# Mutating a minibinder against a Micromonospora hemerythrin domain-containing protein

Target, a hemerythrin domain-containing protein from Micromonospora: MATNPIQQPSTVTAVPRPRSAPPGDLRGLARALATAPAEPRWREHMVGRLGPVRRGFAEHIRLTEGPAGLYAELLHEAPRLDRGVRLLAGEHTAIAAAIAALHHAVRLPSVPAEELREQARNLLRALDRHRQRGADLLWEAYQADLGGED

Starting binder, a 91-residue miniprotein: MSDDDIDFEVSEEVRRAIKIVRKEAKRKKLSESVKNLLEMYENLMKKESFFNFTRDDLRELYRLAKEALKELSPEGRKEFKKILYSLFEKI

Co-folded model of the target and the binder:
Amino acid sequence: MATNPIQQPSTVTAVPRPRSAPPGDLRGLARALATAPAEPRWREHMVGRLGPVRRGFAEHIRLTEGPAGLYAELLHEAPRLDRGVRLLAGEHTAIAAAIAALHHAVRLPSVPAEELREQARNLLRALDRHRQRGADLLWEAYQADLGGED
Amino acid sequence: MSDDDIDFEVSEEVRRAIKIVRKEAKRKKLSESVKNLLEMYENLMKKESFFNFTRDDLRELYRLAKEALKELSPEGRKEFKKILYSLFEKI
Repeated sequence: MATNPIQQPSTVTAVPRPRSAPPGDLRGLARALATAPAEPRWREHMVGRLGPVRRGFAEHIRLTEGPAGLYAELLHEAPRLDRGVRLLAGEHTAIAAAIAALHHAVRLPSVPAEELREQARNLLRALDRHRQRGADLLWEAYQADLGGED
Repeated sequence: MSDDDIDFEVSEEVRRAIKIVRKEAKRKKLSESVKNLLEMYENLMKKESFFNFTRDDLRELYRLAKEALKELSPEGRKEFKKILYSLFEKI
């Protein structure tokens, strides 16, 4: 059937996307997720690790979407990125809702541990994708600012 | 002083890239741009907050990156771009 050309370029200007370690707050949540659910204080660990993630993501939204924020700077330098910026801001809404939902669910003893674990895995995956998409946008803006210098 | 002392978490590919770029910068006595960019990276990694990067930080980062790319060899530029993308992922 039809081929789907993969845009993983092999050119000199193409930069592989090496994966770096997540920030400390995300690593803390990931470690809490790895703890066995039978652990007596597993839910307390999850609550404790989710707090910094909530606060950090709220600060991220403020610094990116604010009137003097990062997204406004990107659009000033590269107005063509408007759609990309709007998509990232839309992800902010979805991720904030997921964080709030998990924060609420972890405090309800009736929610099974496996459901909490799945929500946390989904959240960490969404945050990982968001970081990668953000990096791609920053890279595109950087390339435009430098005039495509190789 | 050891160029092997990378005290923040990065992938092995990025770690190798940092060593290569630091070695060139030291050998050729390049400006502080590489050192200062890596300092921004390290500071970002030490923060507990998920994201904590302002538009002023972005402006400074782009300035440092532009200066570094002007000074680095073609091989150094290739490795530096890996570092830069990895840093962007932290923002």

The site was mostly helical. The binder's helix 4 lay against target A135, L138, W139 and Y142, while its helix 3 reached target L70, E73 and Y142. The loop preceding helix 3 placed binder F50 and F51 among target L26, F57, H60 and L127.

No affinity was measured here: all structures and binding outcomes were computed. Throughout, mutated residues belong to the binder and the partners they touch belong to the target.

## Across the helices and loops

The first variant combined L58Y, K82V, F88L and K90F. In helix 3, L58 had rested on L70 and L138. In helix 4, K82 had grazed V15 and P18, F88 had covered A135, L138, W139 and Y142, and K90 had hydrogen-bonded to S20 and A21. Taken together, the mutations appeared binding-neutral in the prediction and were not kept. Y58 additionally reached E73, L74 and Y142, while L88 lost Y142 and F90 made no hydrogen bonds, so gains and losses may have cancelled.

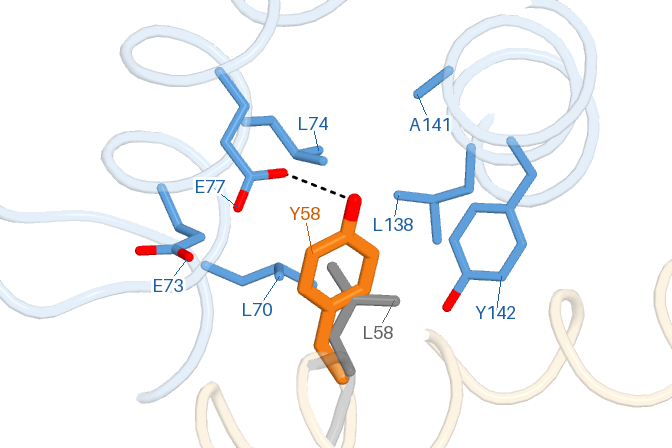
L58Y beside target L70, E73, L74, L138 and Y142, with the old side chain gray, the new one orange and target residues blue. In every panel, a dashed line is a polar contact in that particular model; the discussion ignores those that don't recur across predictions.

Next came E13F in helix 1, M45L in helix 2, and S49A and F50Y in the following loop. Only F50 had made substantial contact, nestling among P23, L26, F57, L127 and R131. In terms of predicted binding, this was a large step backward. The complex could not be modelled reliably, leaving no contacts to explain the loss.

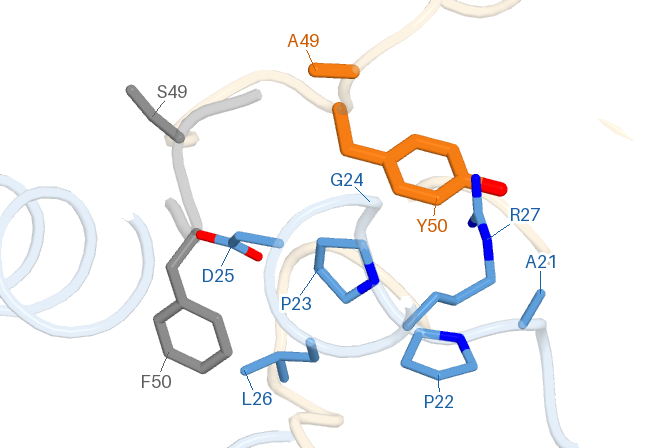
F50Y and S49A, laid onto the earlier design's pose, near target P23, G24, D25 and L26.

Another variant paired R59Q and A65T in helix 3 with E89A and K90T in helix 4. R59 had formed a salt bridge with E73, and A65 had brushed Y142. E89 had bridged to R19 and, like K90, hydrogen-bonded to S20. With these mutations, the binder likely ranked below the best design so far, still the starting one. The pose shifted, and although T65 settled against Y142, those polar links disappeared, a plausible shared cause.

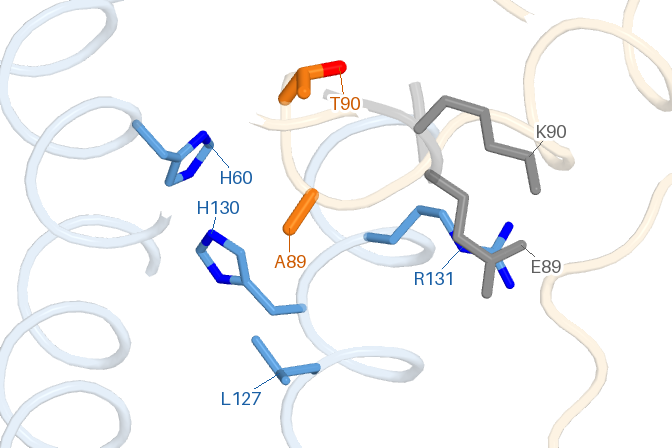
E89A and K90T, with the old binder laid onto the new pose, near target H60, L127, H130 and R131.

The loop mutations E9D and K47H accompanied F88I and E89F. E9 had skimmed A21 and R27, and K47 had no lasting partner, whereas F88 and E89 had held the patch around L138 and the link to R19. Relative to the best design so far, the variant was predicted to be a far poorer binder. No dependable pose emerged. Changing adjacent interface residues may have been responsible, but no mutation was isolated.

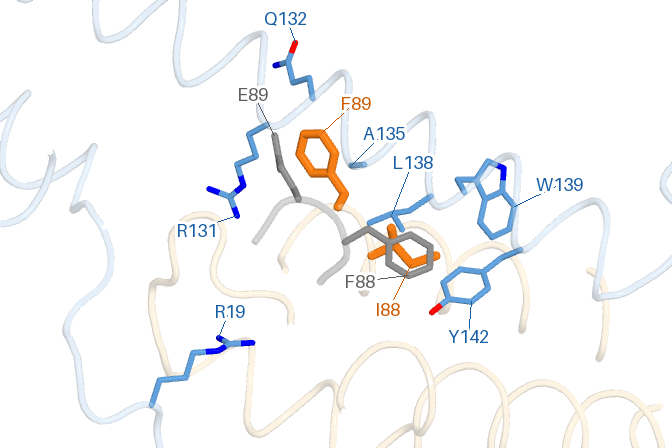
E89F and F88I beside target R19, R131, A135, L138 and W139.

S86D altered a helix 4 serine that had only brushed S20. The binder's modelled hold on the target was essentially unchanged, and the serine stayed. D86 hydrogen-bonded to S20, but binder F50 lost contact with G56 and F57. An exposed hydrogen bond competes with water and probably added little.

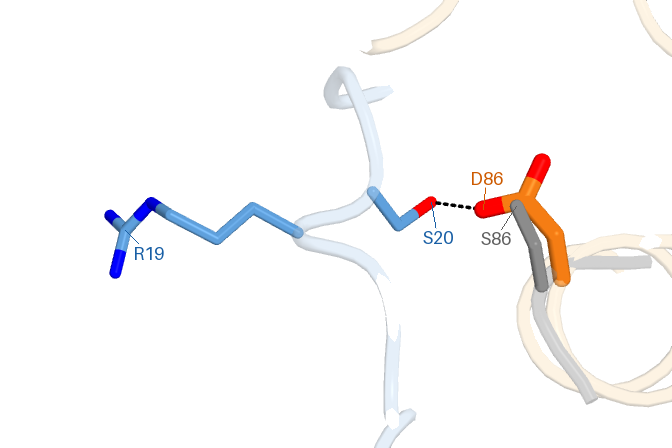
S86D beside target R19 and S20.

Y41I, Y62H, A65V and K81Y were then combined. Y41, in helix 2, had no regular partner. In helix 3, Y62 had bonded to the L138 backbone and leaned on Y142, which A65 grazed. K81, in helix 4, had lain against W139. Together, the mutations appeared to disfavor predicted binding. H62 exchanged the L138 bond for bonds to Y142 and D145, and Y81 added V15 and L146. These contacts did not explain the decline.

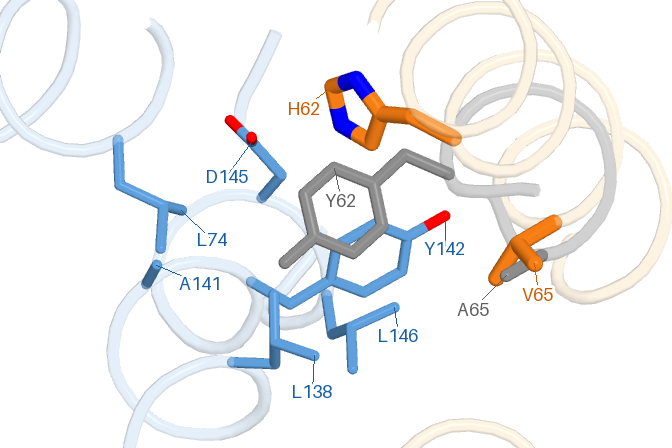
Y62H and A65V near target L138, Y142, D145 and L146.

## Helix 4 and the C-terminus

I91A shortened the binder's last residue, which had rested on L138. In terms of predicted binding, it was an improvement and became the best design so far. A91 made a backbone hydrogen bond to H60, and binder T54 gained contact with L63. Removing bulk probably let the terminus settle into a more suitable position.

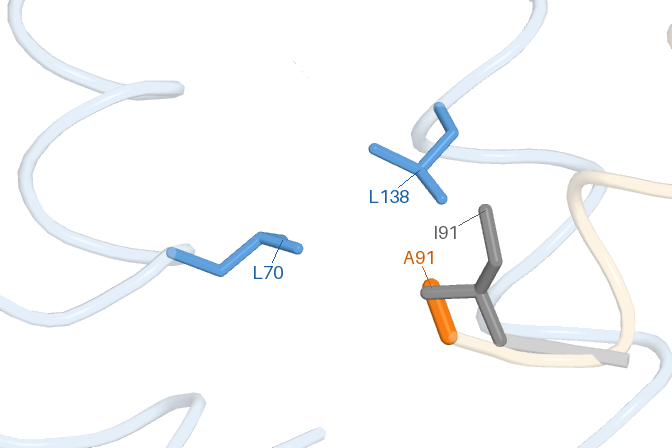
I91A near target L70 and L138.

On this new background, E89Y replaced a glutamate that now formed salt bridges with both R19 and R131 and hydrogen bonds with S20. With E89Y, the binder likely ranked far below the best design so far. It adopted a different pose, with Y89 against R131 and hydrogen-bonded to Q132. In this setting, the lost charge pairs may have been needed to position helix 4.

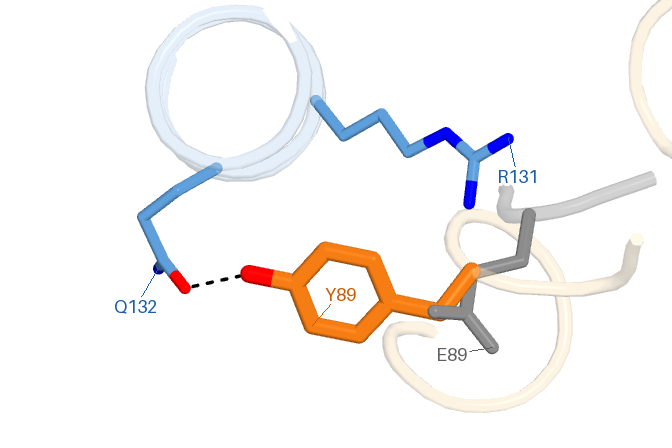
E89Y, with the old binder laid onto the new pose, beside target R131 and Q132.

F88L changed the ring that lay on A135, L138 and W139. Relative to the best design so far, it gave a roughly equivalent predicted binder and was not kept. L88 retained the same partners, suggesting that this patch needed a fitting nonpolar group but not necessarily an aromatic one.

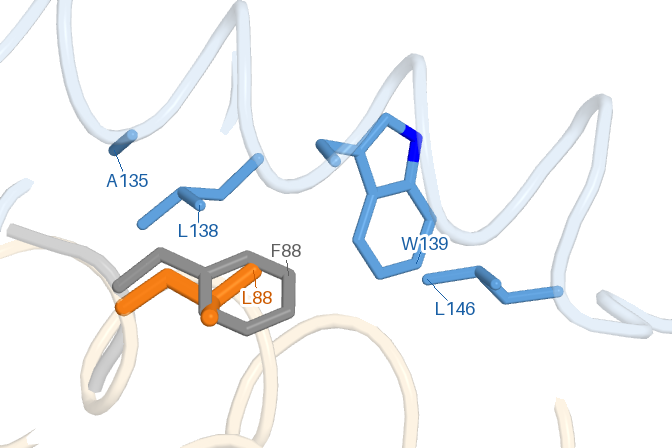
F88L against target A135, L138 and W139.

F88Y added a hydroxyl to the same ring on A135, L138 and W139. The modelled hold on the target loosened greatly. Y88 hydrogen-bonded to Y142 but left W139, and the pose shifted, drawing the binder's helix 1 off P18. The hydroxyl probably could not be accommodated in the original nonpolar setting.

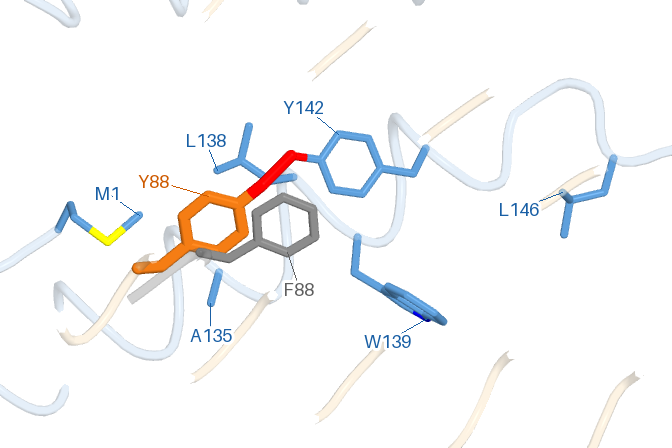
F88Y near target A135, L138, W139 and Y142.

Y85I replaced a helix 4 tyrosine that had spanned V15, R17, A135 and W139 and hydrogen-bonded to D136. Taken on its own, it appeared to disfavor predicted binding. I85 kept only W139, presumably lacking both the ring's reach and a hydroxyl for the aspartate.

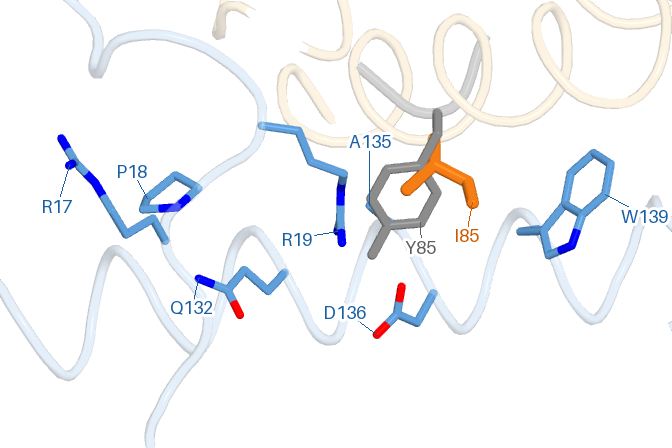
Y85I near target R17, A135, D136 and W139.

E89T returned to the glutamate held by R19, S20 and R131. In terms of predicted binding, it was a large step backward. The pose shifted, and T89 touched only Q132. Short and uncharged, threonine could not replace the salt bridges on which this arrangement seemed to depend.

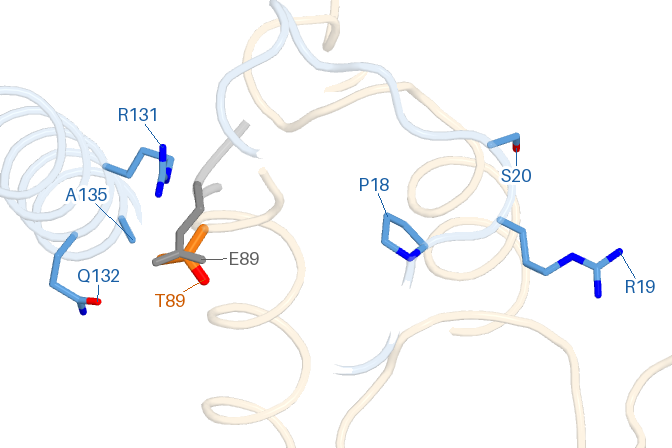
E89T near target R19, S20, R131 and Q132.

## The loop before helix 3 and the W139 patch

The next variant combined R16E, F50D, F88L and E89Y. R16, in helix 1, had no consistent partner. F50 had sat among P23, L26, L127 and R131, F88 had covered A135, L138 and W139, and E89 had paired with R19 and R131. With these mutations, the binder likely ranked above the best design so far, and all were carried forward.

The pose shifted. D50 formed a salt bridge with R27 and hydrogen bonds to the backbone of L26 and R27, despite the like charge of D25 nearby. Backbone NH groups at the start of a helix are natural partners for aspartate. Y89 lay along R131, Q132 and A135, L88 kept the same patch, and E16 made no steady contact. E89Y alone had been strongly unfavorable, so the new loop anchor may have made its salt bridges dispensable. However, F50D was never tested alone and cannot take sole credit.

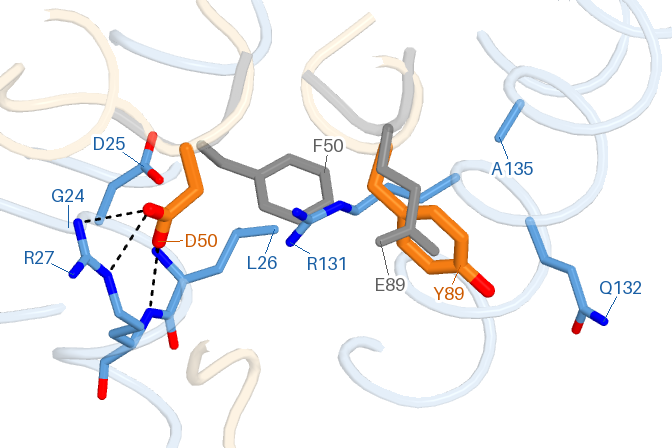
F50D and E89Y near target D25, L26, R27, R131, Q132 and A135.

L84I altered a helix 4 leucine resting on W139. Relative to the best design so far, it made an about equivalent predicted binder, and leucine stayed. I84 also rested on W139, suggesting that either shape could supply this nonpolar contact.

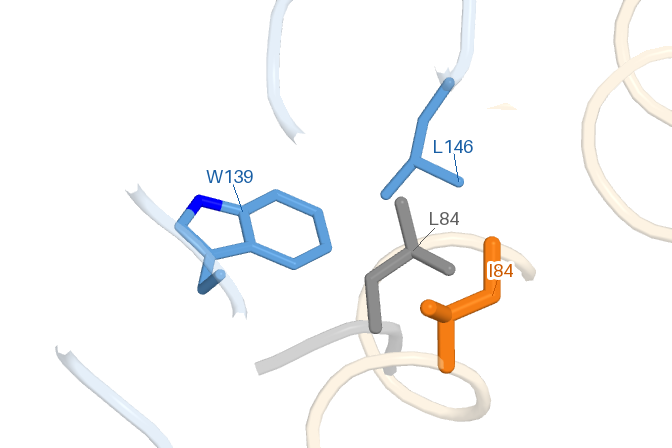
L84I near target W139 and L146.

S49Y replaced a loop serine that now hydrogen-bonded to D25. The modelled hold on the target hardly changed, and the mutation was not kept. Y49 spread across target D25, R55, G56 and E59, but the serine's bond vanished, as did a backbone bond from binder E48 to G24. The extra surface may merely have offset those losses.

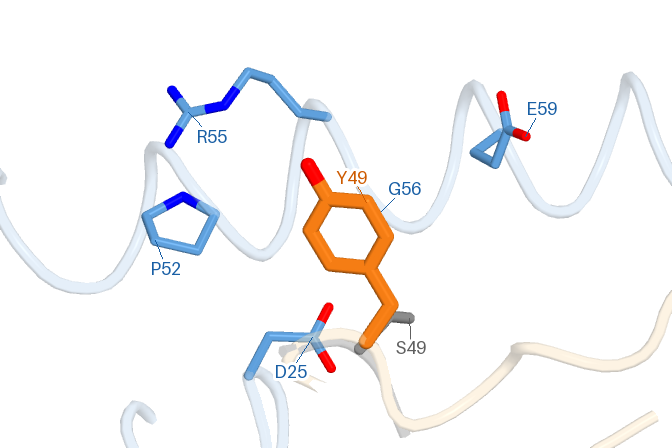
S49Y beside target D25, R55, G56 and E59.

## Helix 3

Y62I changed a tyrosine that now lay against Y142 and D145. Taken on its own, it appeared to favor predicted binding and was carried forward. I62 kept both partners and added L146, while binder K66 gained contact with D145. A compact aliphatic side chain probably fitted better between Y142 and L146. The polar histidine tried earlier had not reached L146, although accompanying mutations and a different background clouded that comparison.

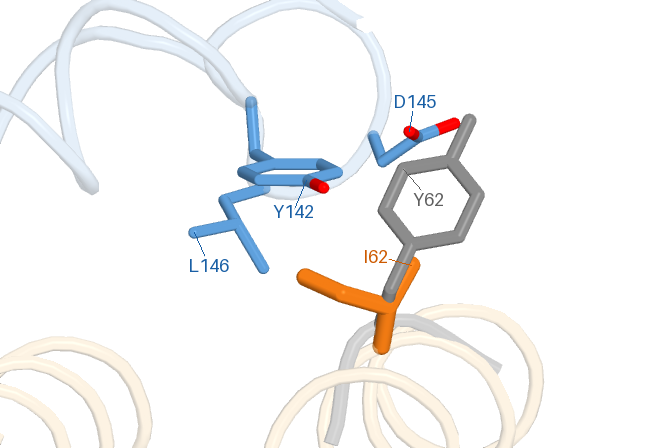
Y62I against target Y142, D145 and L146.

R55Y replaced a binder arginine that had hydrogen-bonded to the A68 backbone and lain alongside E73. In terms of predicted binding, it was a step backward. Y55 touched L70 and E73 and bonded to E77, but the A68 bond was lost, along with bonds from binder M45 and K47 to R27 and G24. A flexible, positive side chain probably suited this acidic edge better.

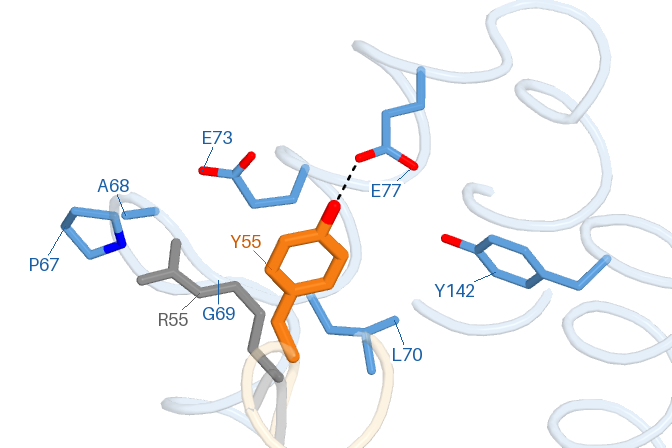
R55Y near target A68, L70, E73 and E77.

## What the predictions favor

The best design overall carried R16E, F50D, Y62I, F88L, E89Y and I91A. Its interface was modelled with confidence, and it was predicted to bind far better than the start.

Final binder: MSDDDIDFEVSEEVREAIKIVRKEAKRKKLSESVKNLLEMYENLMKKESDFNFTRDDLRELIRLAKEALKELSPEGRKEFKKILYSLLYKA

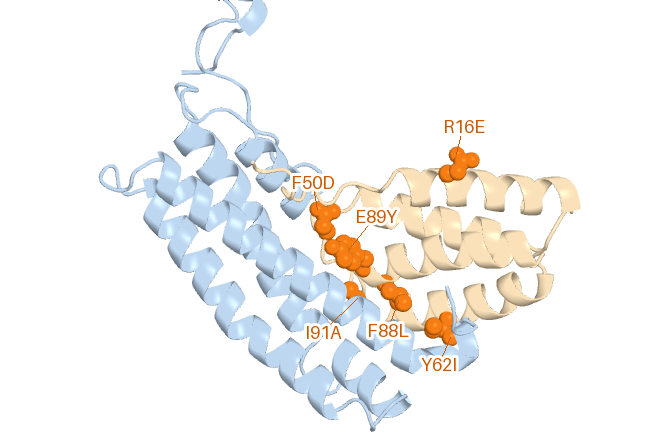
The whole final complex, with the target pale blue, the binder pale orange and side chains that differ from the start as orange spheres.

The predictions favored nonpolar coverage of target L138, W139, Y142 and L146. On the binder, that meant isoleucine at 62, leucine or isoleucine at 84, and leucine or phenylalanine at 88. Tyrosine at 85 supplied both packing and a bond to target D136, while the small alanine suited position 91. Near target E73, the predictions favored arginine at 55, with binder R59 providing a salt bridge.

In the final model, binder D50 and its neighboring backbone gripped target G24 through R27, while binder F51 lay among target L26, F57, H60 and L127. Position 89 depended on context: glutamate was favored in the earlier pose, and tyrosine worked only in the combination that included D50.

The changes to avoid were a hydroxyl on the ring at 88, isoleucine at 85, tyrosine at 55, and removal of the charge at 89 without compensation elsewhere. Extra contacts at the rim, as at 49 and 86, brought no predicted gain when established contacts were lost with them.